# A nanobody against Trypanosoma heat shock protein 67Bb

The target was heat shock protein 67Bb from Trypanosoma, possibly a single domain of it. The site comprised two stretches of helix, their adjoining loops and a short piece of strand, with acidic side chains alongside exposed backbone. The binder was a 126-residue nanobody.

Target sequence: MPLNYDQMVDLVNRNQSGESHIPIIDVRGEDEVSDTGMIPTAVNVPLNELADAVHLKDSAFAEKYGSEKPEKSKPVVLYCLKGMRAEKAREVLEQEGYTAINTYPGSWEEWSAHH

Starting nanobody: EVQLVESGGGLVQAGDSLRLSCTASGRTFNIFLTAWFRQAPGKEREFVSVIKLSNGYKDYADSVRGRFSISADSAKNTVYLQMNSLKPEDTAVYYCAVSKSSRFRYARNPGKYSHWGQGTQVTVSS

Co-folded model of the target and the binder:
């Protein structure tokens, strides 16, 4: 389910306050994220690592990415630079058994324009 | 360029508490990790604690777990190390360091960190 900018701001605020624990995953490359930063509360799991990442044990995922691994039955939000890689990431997670996958199609391009 | 300034060190007795501060200035928008390391005389620099600034995820060395607590105040660009139940073996120069890597792996390794403060002395007497 695609989220718009206002919905993303609301989600980030709720994650920051502790009212929500919905994971936001930035699927851009590590270099891109290092150069620009990320949406607050997000974790960077590059698209080319995503399938392997969700197969890690919970402790190994946390050691590598510094976050709890998203649960397959609970909501997750994906974004990238412009939305295309986020859609590919959605397909990867569907094949891995994730059932509540959302995207932010505006992605970093839209977010950074407002911030 | 990032500059880091530690403060809050001092001389205390065993069992006392201290709070260290690490304030970042300059280009801080892509700092993902802030860590504390310490170095006692004649010893190698060792990992103490790290916080991932984006989500508050934390890790601690076993020797300080349960006694030390790391936290961040993003409005002040400051990371704190609350040190409780201090022991003489906690005596060291404490350094803060930051990484621009979004990856948490190797967060305990000093080589992960690109910028370091000058350090603040903590001395715990028996």
């Amino acid at each position: 389910m695609p989220l718009n900018y206002d919905q993303m701001v609301d989600l980030v605020n709720r994650n920051q306050s502790g009212e929500s624990h919905i994971p936001i995953i930035d699927v851009r490359g590590e270099d891109e994220v290092s150069d620009t930063g990320m949406i607050p509360t997000a974790v960077n799991v590059p698209l080319n690592e995503l399938a392997d990442a969700v197969h890690l044990k919970d402790s190994a995922f946390a050691e590598k990415y510094g976050s709890e691994k998203p649960e397959k039955s609970k909501p997750v939000v994906l974004y990238c630079l412009k939305g295309m890689r986020a859609e590919k990431a959605r397909e990867v997670l569907e094949q891995e058994g994730y059932t509540a996958i959302n995207t932010y199609p505006g992605s970093w391009e839209e977010w950074s324009a407002h911030h | 360029e990032v500059q880091l300034v530690e403060s809050g060190g001092g001389l205390v007795q065993a069992g006392d508490s201290l709070r260290l501060s690490c304030t970042a200035s300059g280009r801080t928008f892509n700092i993902f990790l802030t860590a504390w390391f310490r170095q006692a005389p004649g010893k190698e620099r060792e990992f103490v604690s790290v916080i991932k600034l984006s989500n508050g995820y934390k890790d601690y060395a076993d020797s300080v777990r349960g006694r030390f607590s790391i936290s961040a105040d993003s409005a002040k660009n400051t990371v704190y190390l609350q040190m409780n139940s201090l022991k003489p073996e906690d005596t060291a120069v404490y350094y803060c360091a930051v990484s621009k890597s979004s990856r948490f792996r190797y967060a305990r390794n000093p080589g992960k960190y690109s910028h370091w403060g000058q350090g603040t002395q903590v001395t715990v007497s028996s």

Residues are numbered sequentially along each chain, without an antibody numbering scheme. All structures and effects described here were computed, not measured. Each variant was compared with the baseline, the best design up to that point.

## The three CDR loops and their footprint

The first variant was Y57N/R103K/F104T. Binder Tyr57 had rested on target Ala62 and Gly66, while Arg103 formed salt bridges to target Glu30 and Glu49. Binder Phe104 lay over target Glu63, Tyr65 and Gly66, its backbone hydrogen-bonded to that of Lys64. The substitutions were predicted to reduce affinity sharply, and no reliable complex emerged. Lysine kept the charge, but probably could not make up for two missing rings.

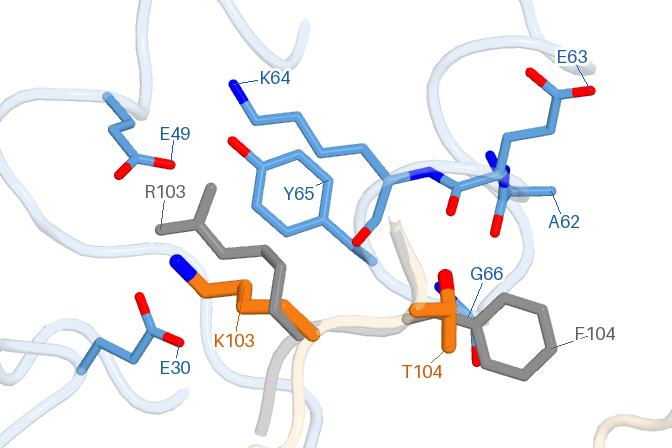
R103K/F104T overlaid on the earlier pose near target Glu30, Glu49 and Ala62 to Gly66, with old side chains gray, new ones orange and target residues blue. These views use one predicted model apiece and draw its polar contacts as dashes; the description keeps to bonds found in a majority of the models.

K100T/S102H altered CDR3, where the Lys100 backbone hydrogen-bonded to target Ser34, and Ser102 touched and hydrogen-bonded to target Asn44. Incorporating these edits was expected to lower affinity greatly. The binding geometry became uncertain, perhaps because histidine was too bulky for the serine's place.

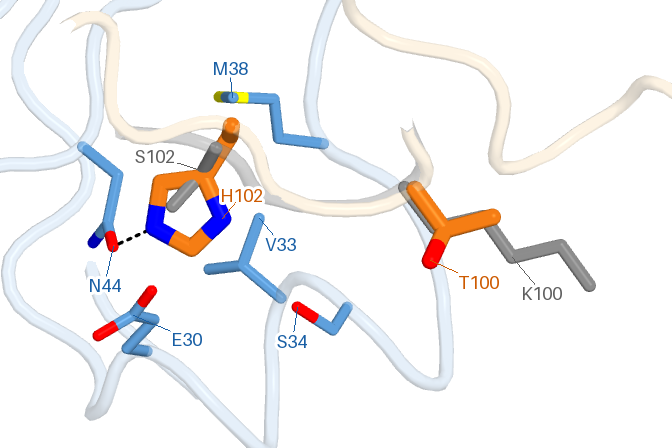
K100T/S102H with target Glu30, Val33, Ser34, Met38 and Asn44.

F32M/S101T replaced binder Phe32, which covered target Val33, Gly37 and Met38, and Ser101, which hydrogen-bonded to target Glu30. In this variant, modelled recognition was far poorer, with no dependable pose. Threonine retained a hydroxyl, but its branch may have hindered the approach to the carboxylate.

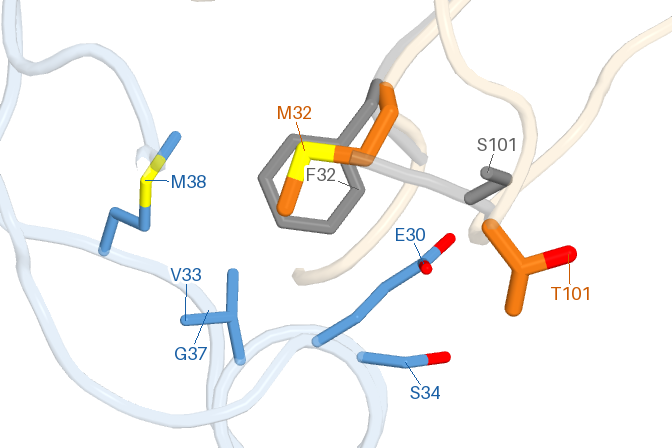
F32M/S101T overlaid on the earlier pose near target Glu30, Val33, Gly37 and Met38.

F29L/Y57V/F104G exchanged three aromatics: binder Phe29, which leaned on target Thr36, and Tyr57 and Phe104, which both met target Gly66. The substitutions reduced predicted affinity severely and left the binder's placement unclear. Glycine has no side chain, so a flat ring can lie close against it, and smaller residues probably forfeited that contact.

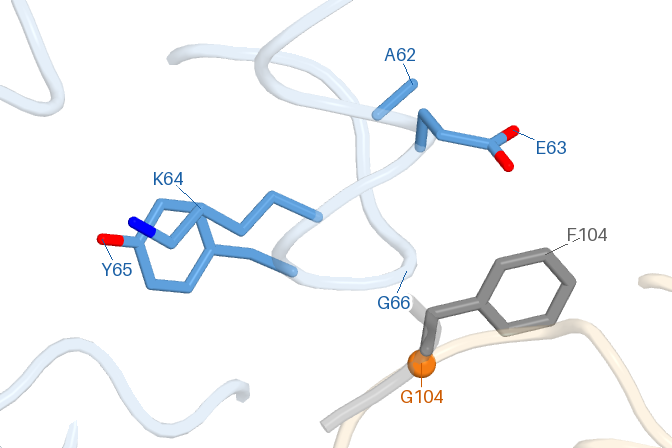
F104G with target Ala62 to Gly66.

N55W/S102A changed two polar binder residues. Asn55 had hydrogen-bonded to the backbone of target Gly66, and Ser102 to target Asn44. Incorporating the pair was predicted to weaken binding markedly, and no convincing arrangement was found. Alanine lacked the hydroxyl and tryptophan was much larger than asparagine, so both bonds were plausibly lost.

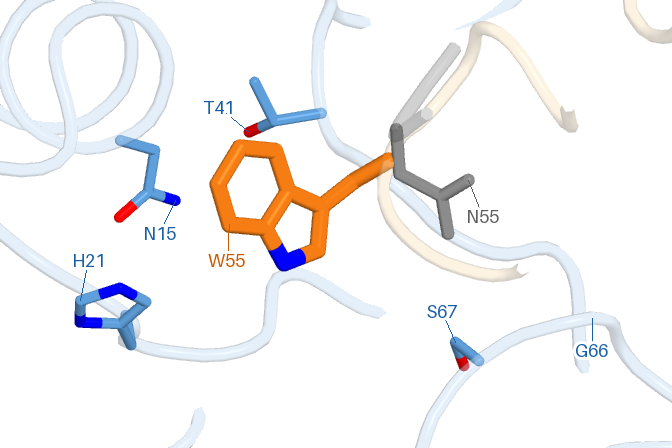
N55W with target Asn15, His21, Thr41, Gly66 and Ser67.

## CDR3 and the aromatic contacts around it

R103P/F104D replaced the binder's salt-bridging arginine and the neighbouring ring over target Glu63, Tyr65 and Gly66. Computed recognition was much poorer, and the complex was ill defined. Proline constrains the backbone, while aspartate would have brought negative charge near target Glu63; either could have unsettled the loop.

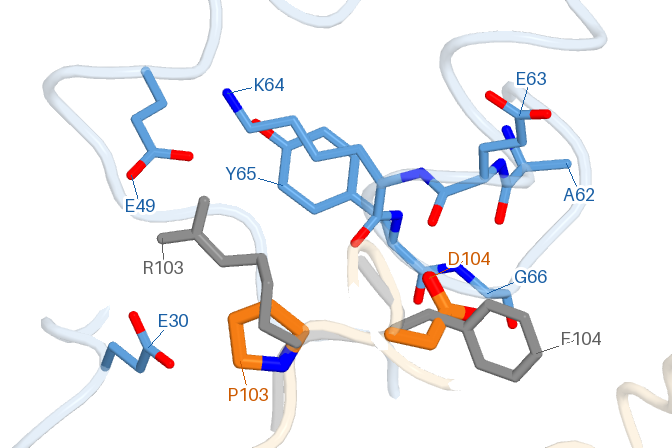
R103P/F104D overlaid on the earlier pose near target Glu30, Glu49 and Ala62 to Gly66.

In F32Y/Y57L, the binder ring on target Val33, Gly37 and Met38 gained a hydroxyl, and the ring on target Ala62 and Gly66 became aliphatic. The substitutions cut predicted affinity steeply, leaving no trustworthy pose. The hydroxyl may have suited the nonpolar patch badly, or leucine may have covered less than tyrosine.

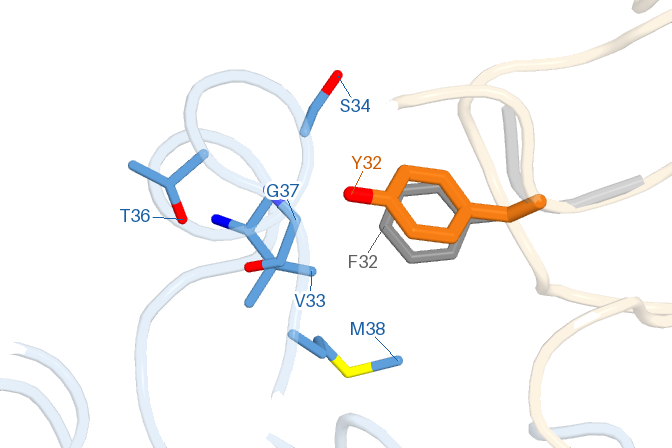
F32Y overlaid on the earlier pose near target Val33, Ser34 and Thr36 to Met38.

K52M/F104R changed two binder residues that touched target Gly66, with Lys52 also hydrogen-bonding to the backbone of target Tyr65. Incorporating both was expected to reduce affinity greatly, and the binder found no settled position. Arginine probably replaced the ring poorly and would have added positive charge near target Lys64.

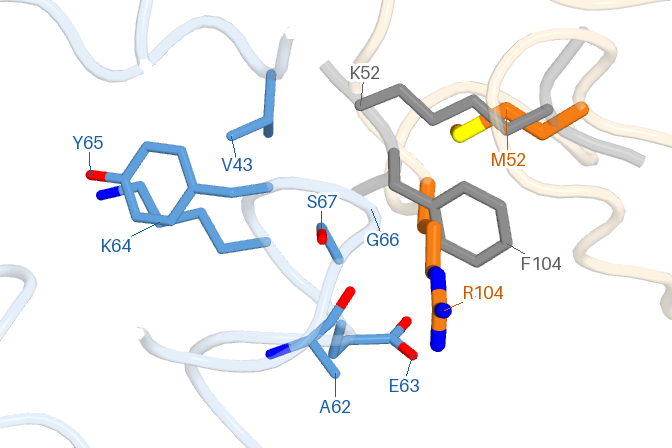
K52M/F104R with target Val43 and Ala62 to Ser67.

S102R/F104Y enlarged the binder's serine against target Asn44 and added a hydroxyl to its ring over target Tyr65 and Gly66. Predicted recognition was far poorer, without a credible complex. Crowding by arginine was a plausible cause, so tyrosine could not be judged separately.

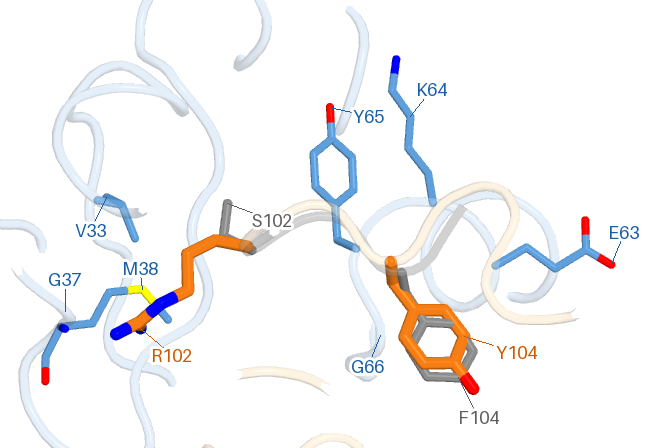
S102R/F104Y overlaid on the earlier pose near target Val33, Gly37, Met38 and Glu63 to Gly66.

## The Met38 patch and the charged residues

F32I/R103E replaced the binder ring on target Val33, Gly37 and Met38 and reversed the charge facing target Glu30 and Glu49. The substitutions reduced predicted affinity. Binder Ile32 retained only Met38, and Glu103 merely grazed target Glu30 and Lys64. Binder Asn55 gained contact with target Thr41, and the Ser102 backbone bonded to target Glu30, but these apparently did not offset the lost salt bridges and packing.

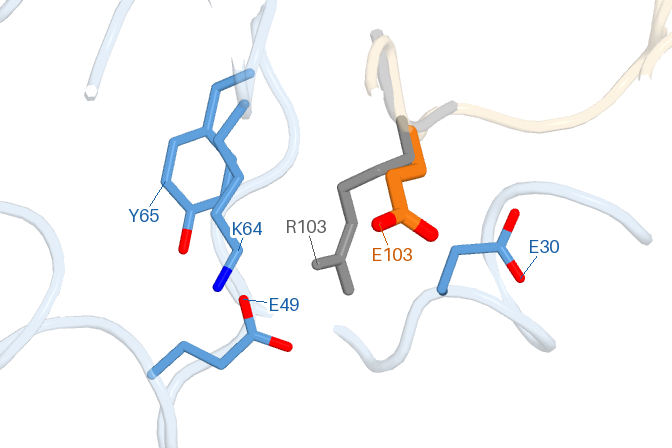
R103E with target Glu30, Glu49, Lys64 and Tyr65.

F29S/R103G removed the binder ring on target Thr36 and the side chain bridging target Glu30 and Glu49. Incorporating these edits was predicted to lower affinity drastically. No pose could be assigned with confidence, probably because packing and charge pairing were surrendered together.

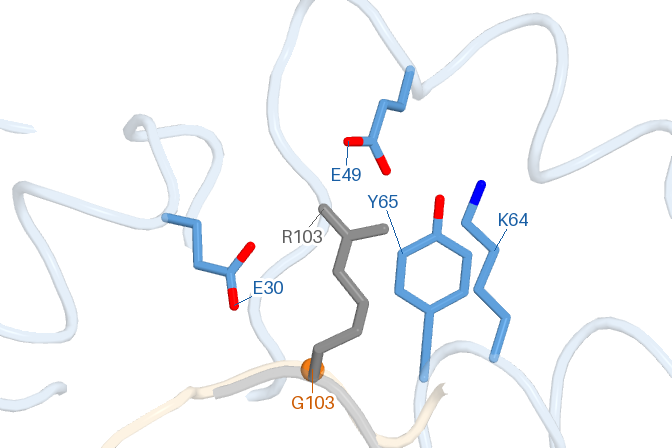
R103G with target Glu30, Glu49, Lys64 and Tyr65.

F32L/R105D changed the ring on the target's Met38 patch and binder Arg105. That arginine made backbone hydrogen bonds with target Glu63 and Lys64 and lay against Lys64, close to its positive charge. In this variant, modelled recognition was better, and it became the baseline. Binder Asp105 kept the bonds and packing without the clash of like charges. Leu32 only brushed target Val33 and Met38, while binder Asn30 and Ser54 gained packing on target Ser34 and Met38, respectively. Relief of repulsion was the likeliest explanation, although neither edit was tested alone.

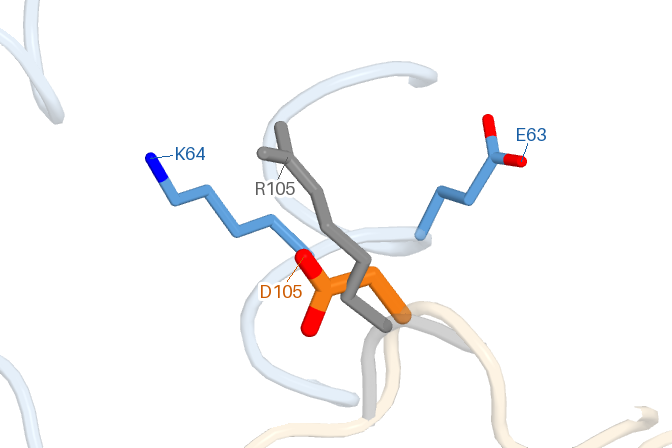
R105D with target Glu63 and Lys64.

Y57L/S101I/R103D was built on this baseline. There, binder Tyr57 lay on target Gly66 and Ser67, while Ser101 hydrogen-bonded to target Glu30 and Arg103 salt-bridged to it. The substitutions greatly reduced computed affinity and gave no reliable geometry. Target Glu30 would have lost both partners and faced another acid.

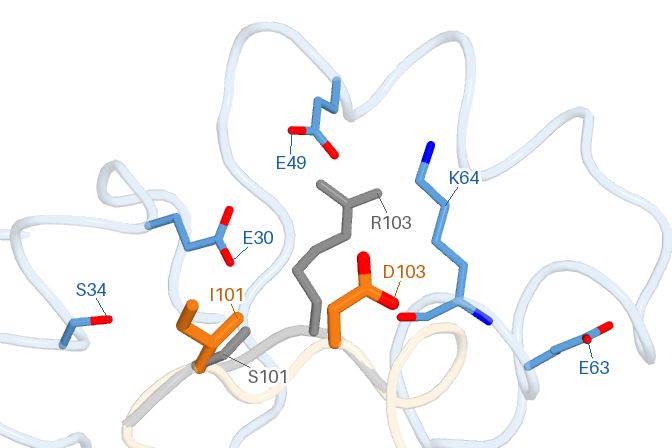
S101I/R103D overlaid on the earlier pose near target Glu30, Ser34, Glu49, Glu63 and Lys64.

## CDR1 and CDR2 along the target's loops

S54E/Y57L paired the same tyrosine replacement with an edit at binder Ser54, which touched target Met38 and hydrogen-bonded to the backbones of Thr41 and Ala42. Incorporating them was expected to weaken binding severely, and the pose was unresolved. Glutamate cannot donate hydrogen bonds to backbone carbonyls, but the missing ring could equally have been responsible.

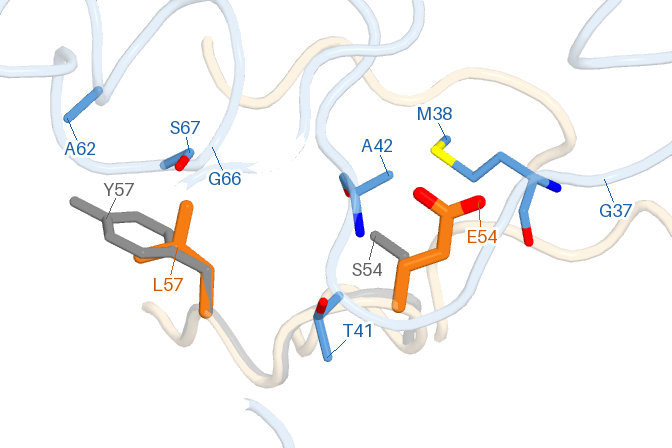
S54E/Y57L overlaid on the earlier pose near target Met38, Thr41, Ala42, Gly66 and Ser67.

F29Y/T34A altered CDR1, where Phe29 rested on target Thr36 and Thr34 had no persistent target contact. Predicted recognition was better, and both edits were carried forward. Binder Tyr29 still lay on Thr36, and Ala34 remained out of contact. Binder Asn30 and Asp105 lost their packing on target Ser34 and Lys64, respectively. The contacts did not explain the gain.

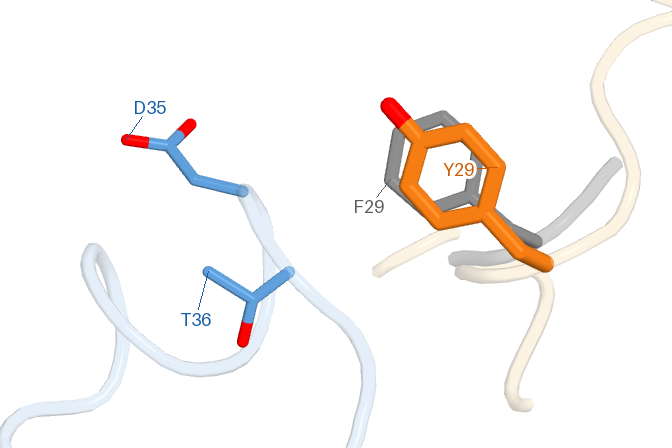
F29Y with target Asp35 and Thr36.

K52V/S54N/G111D came next. Binder Lys52 had touched target Gly66 and bonded to the Tyr65 backbone, Ser54 had bonded to the backbones of target Thr41 and Ala42, and Gly111 made no lasting contact. The substitutions enhanced predicted affinity and were kept. Binder Val52 held Gly66 but lost the hydrogen bond, and Asp111 made no lasting contact either. Asn54 preserved the serine's bonds, added one to the backbone of target Ile39, and nestled against Met38 and Pro40. Its longer, neutral amide probably fitted this loop better, though the three contributions were not separated.

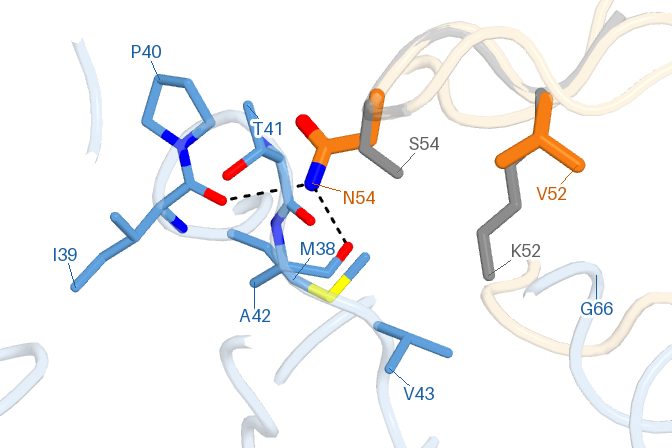
K52V/S54N with target Met38 to Val43 and Gly66.

## The interface as a whole

The best design carried F29Y/F32L/T34A/K52V/S54N/R105D/G111D. Its interface was modelled with confidence, and its predicted binding was far better than that of the starting nanobody.

Final nanobody: EVQLVESGGGLVQAGDSLRLSCTASGRTYNILLAAWFRQAPGKEREFVSVIVLNNGYKDYADSVRGRFSISADSAKNTVYLQMNSLKPEDTAVYYCAVSKSSRFDYARNPDKYSHWGQGTQVTVSS

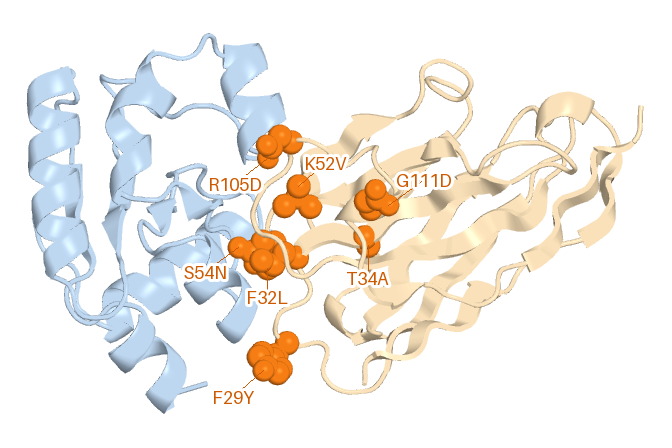
The final complex, with the target pale blue, the binder pale orange and side chains that differ from the start as orange spheres.

Because edits always came in groups, preferences at single positions remained inferences. In CDR3, the predictions favored small hydroxyl residues at 101 and 102 for target Glu30 and Asn44, arginine at 103 for Glu30 and Glu49, and phenylalanine at 104 over Tyr65 and Gly66. At 105, aspartate was preferred to arginine beside target Lys64, with the backbone bonds preserved.

In CDR2, they favored neutral amides at 54 and 55 for the target's exposed backbone, and tyrosine at 57 against Gly66, where valine at 52 also sufficed. In CDR1, they favored an aromatic ring at 29 on target Thr36 and tolerated leucine at 32 beside Met38.

The predictions argued against acids facing target Glu30, positive charge at 105, bulk at 101 or 102, and giving up the rings at 57 and 104.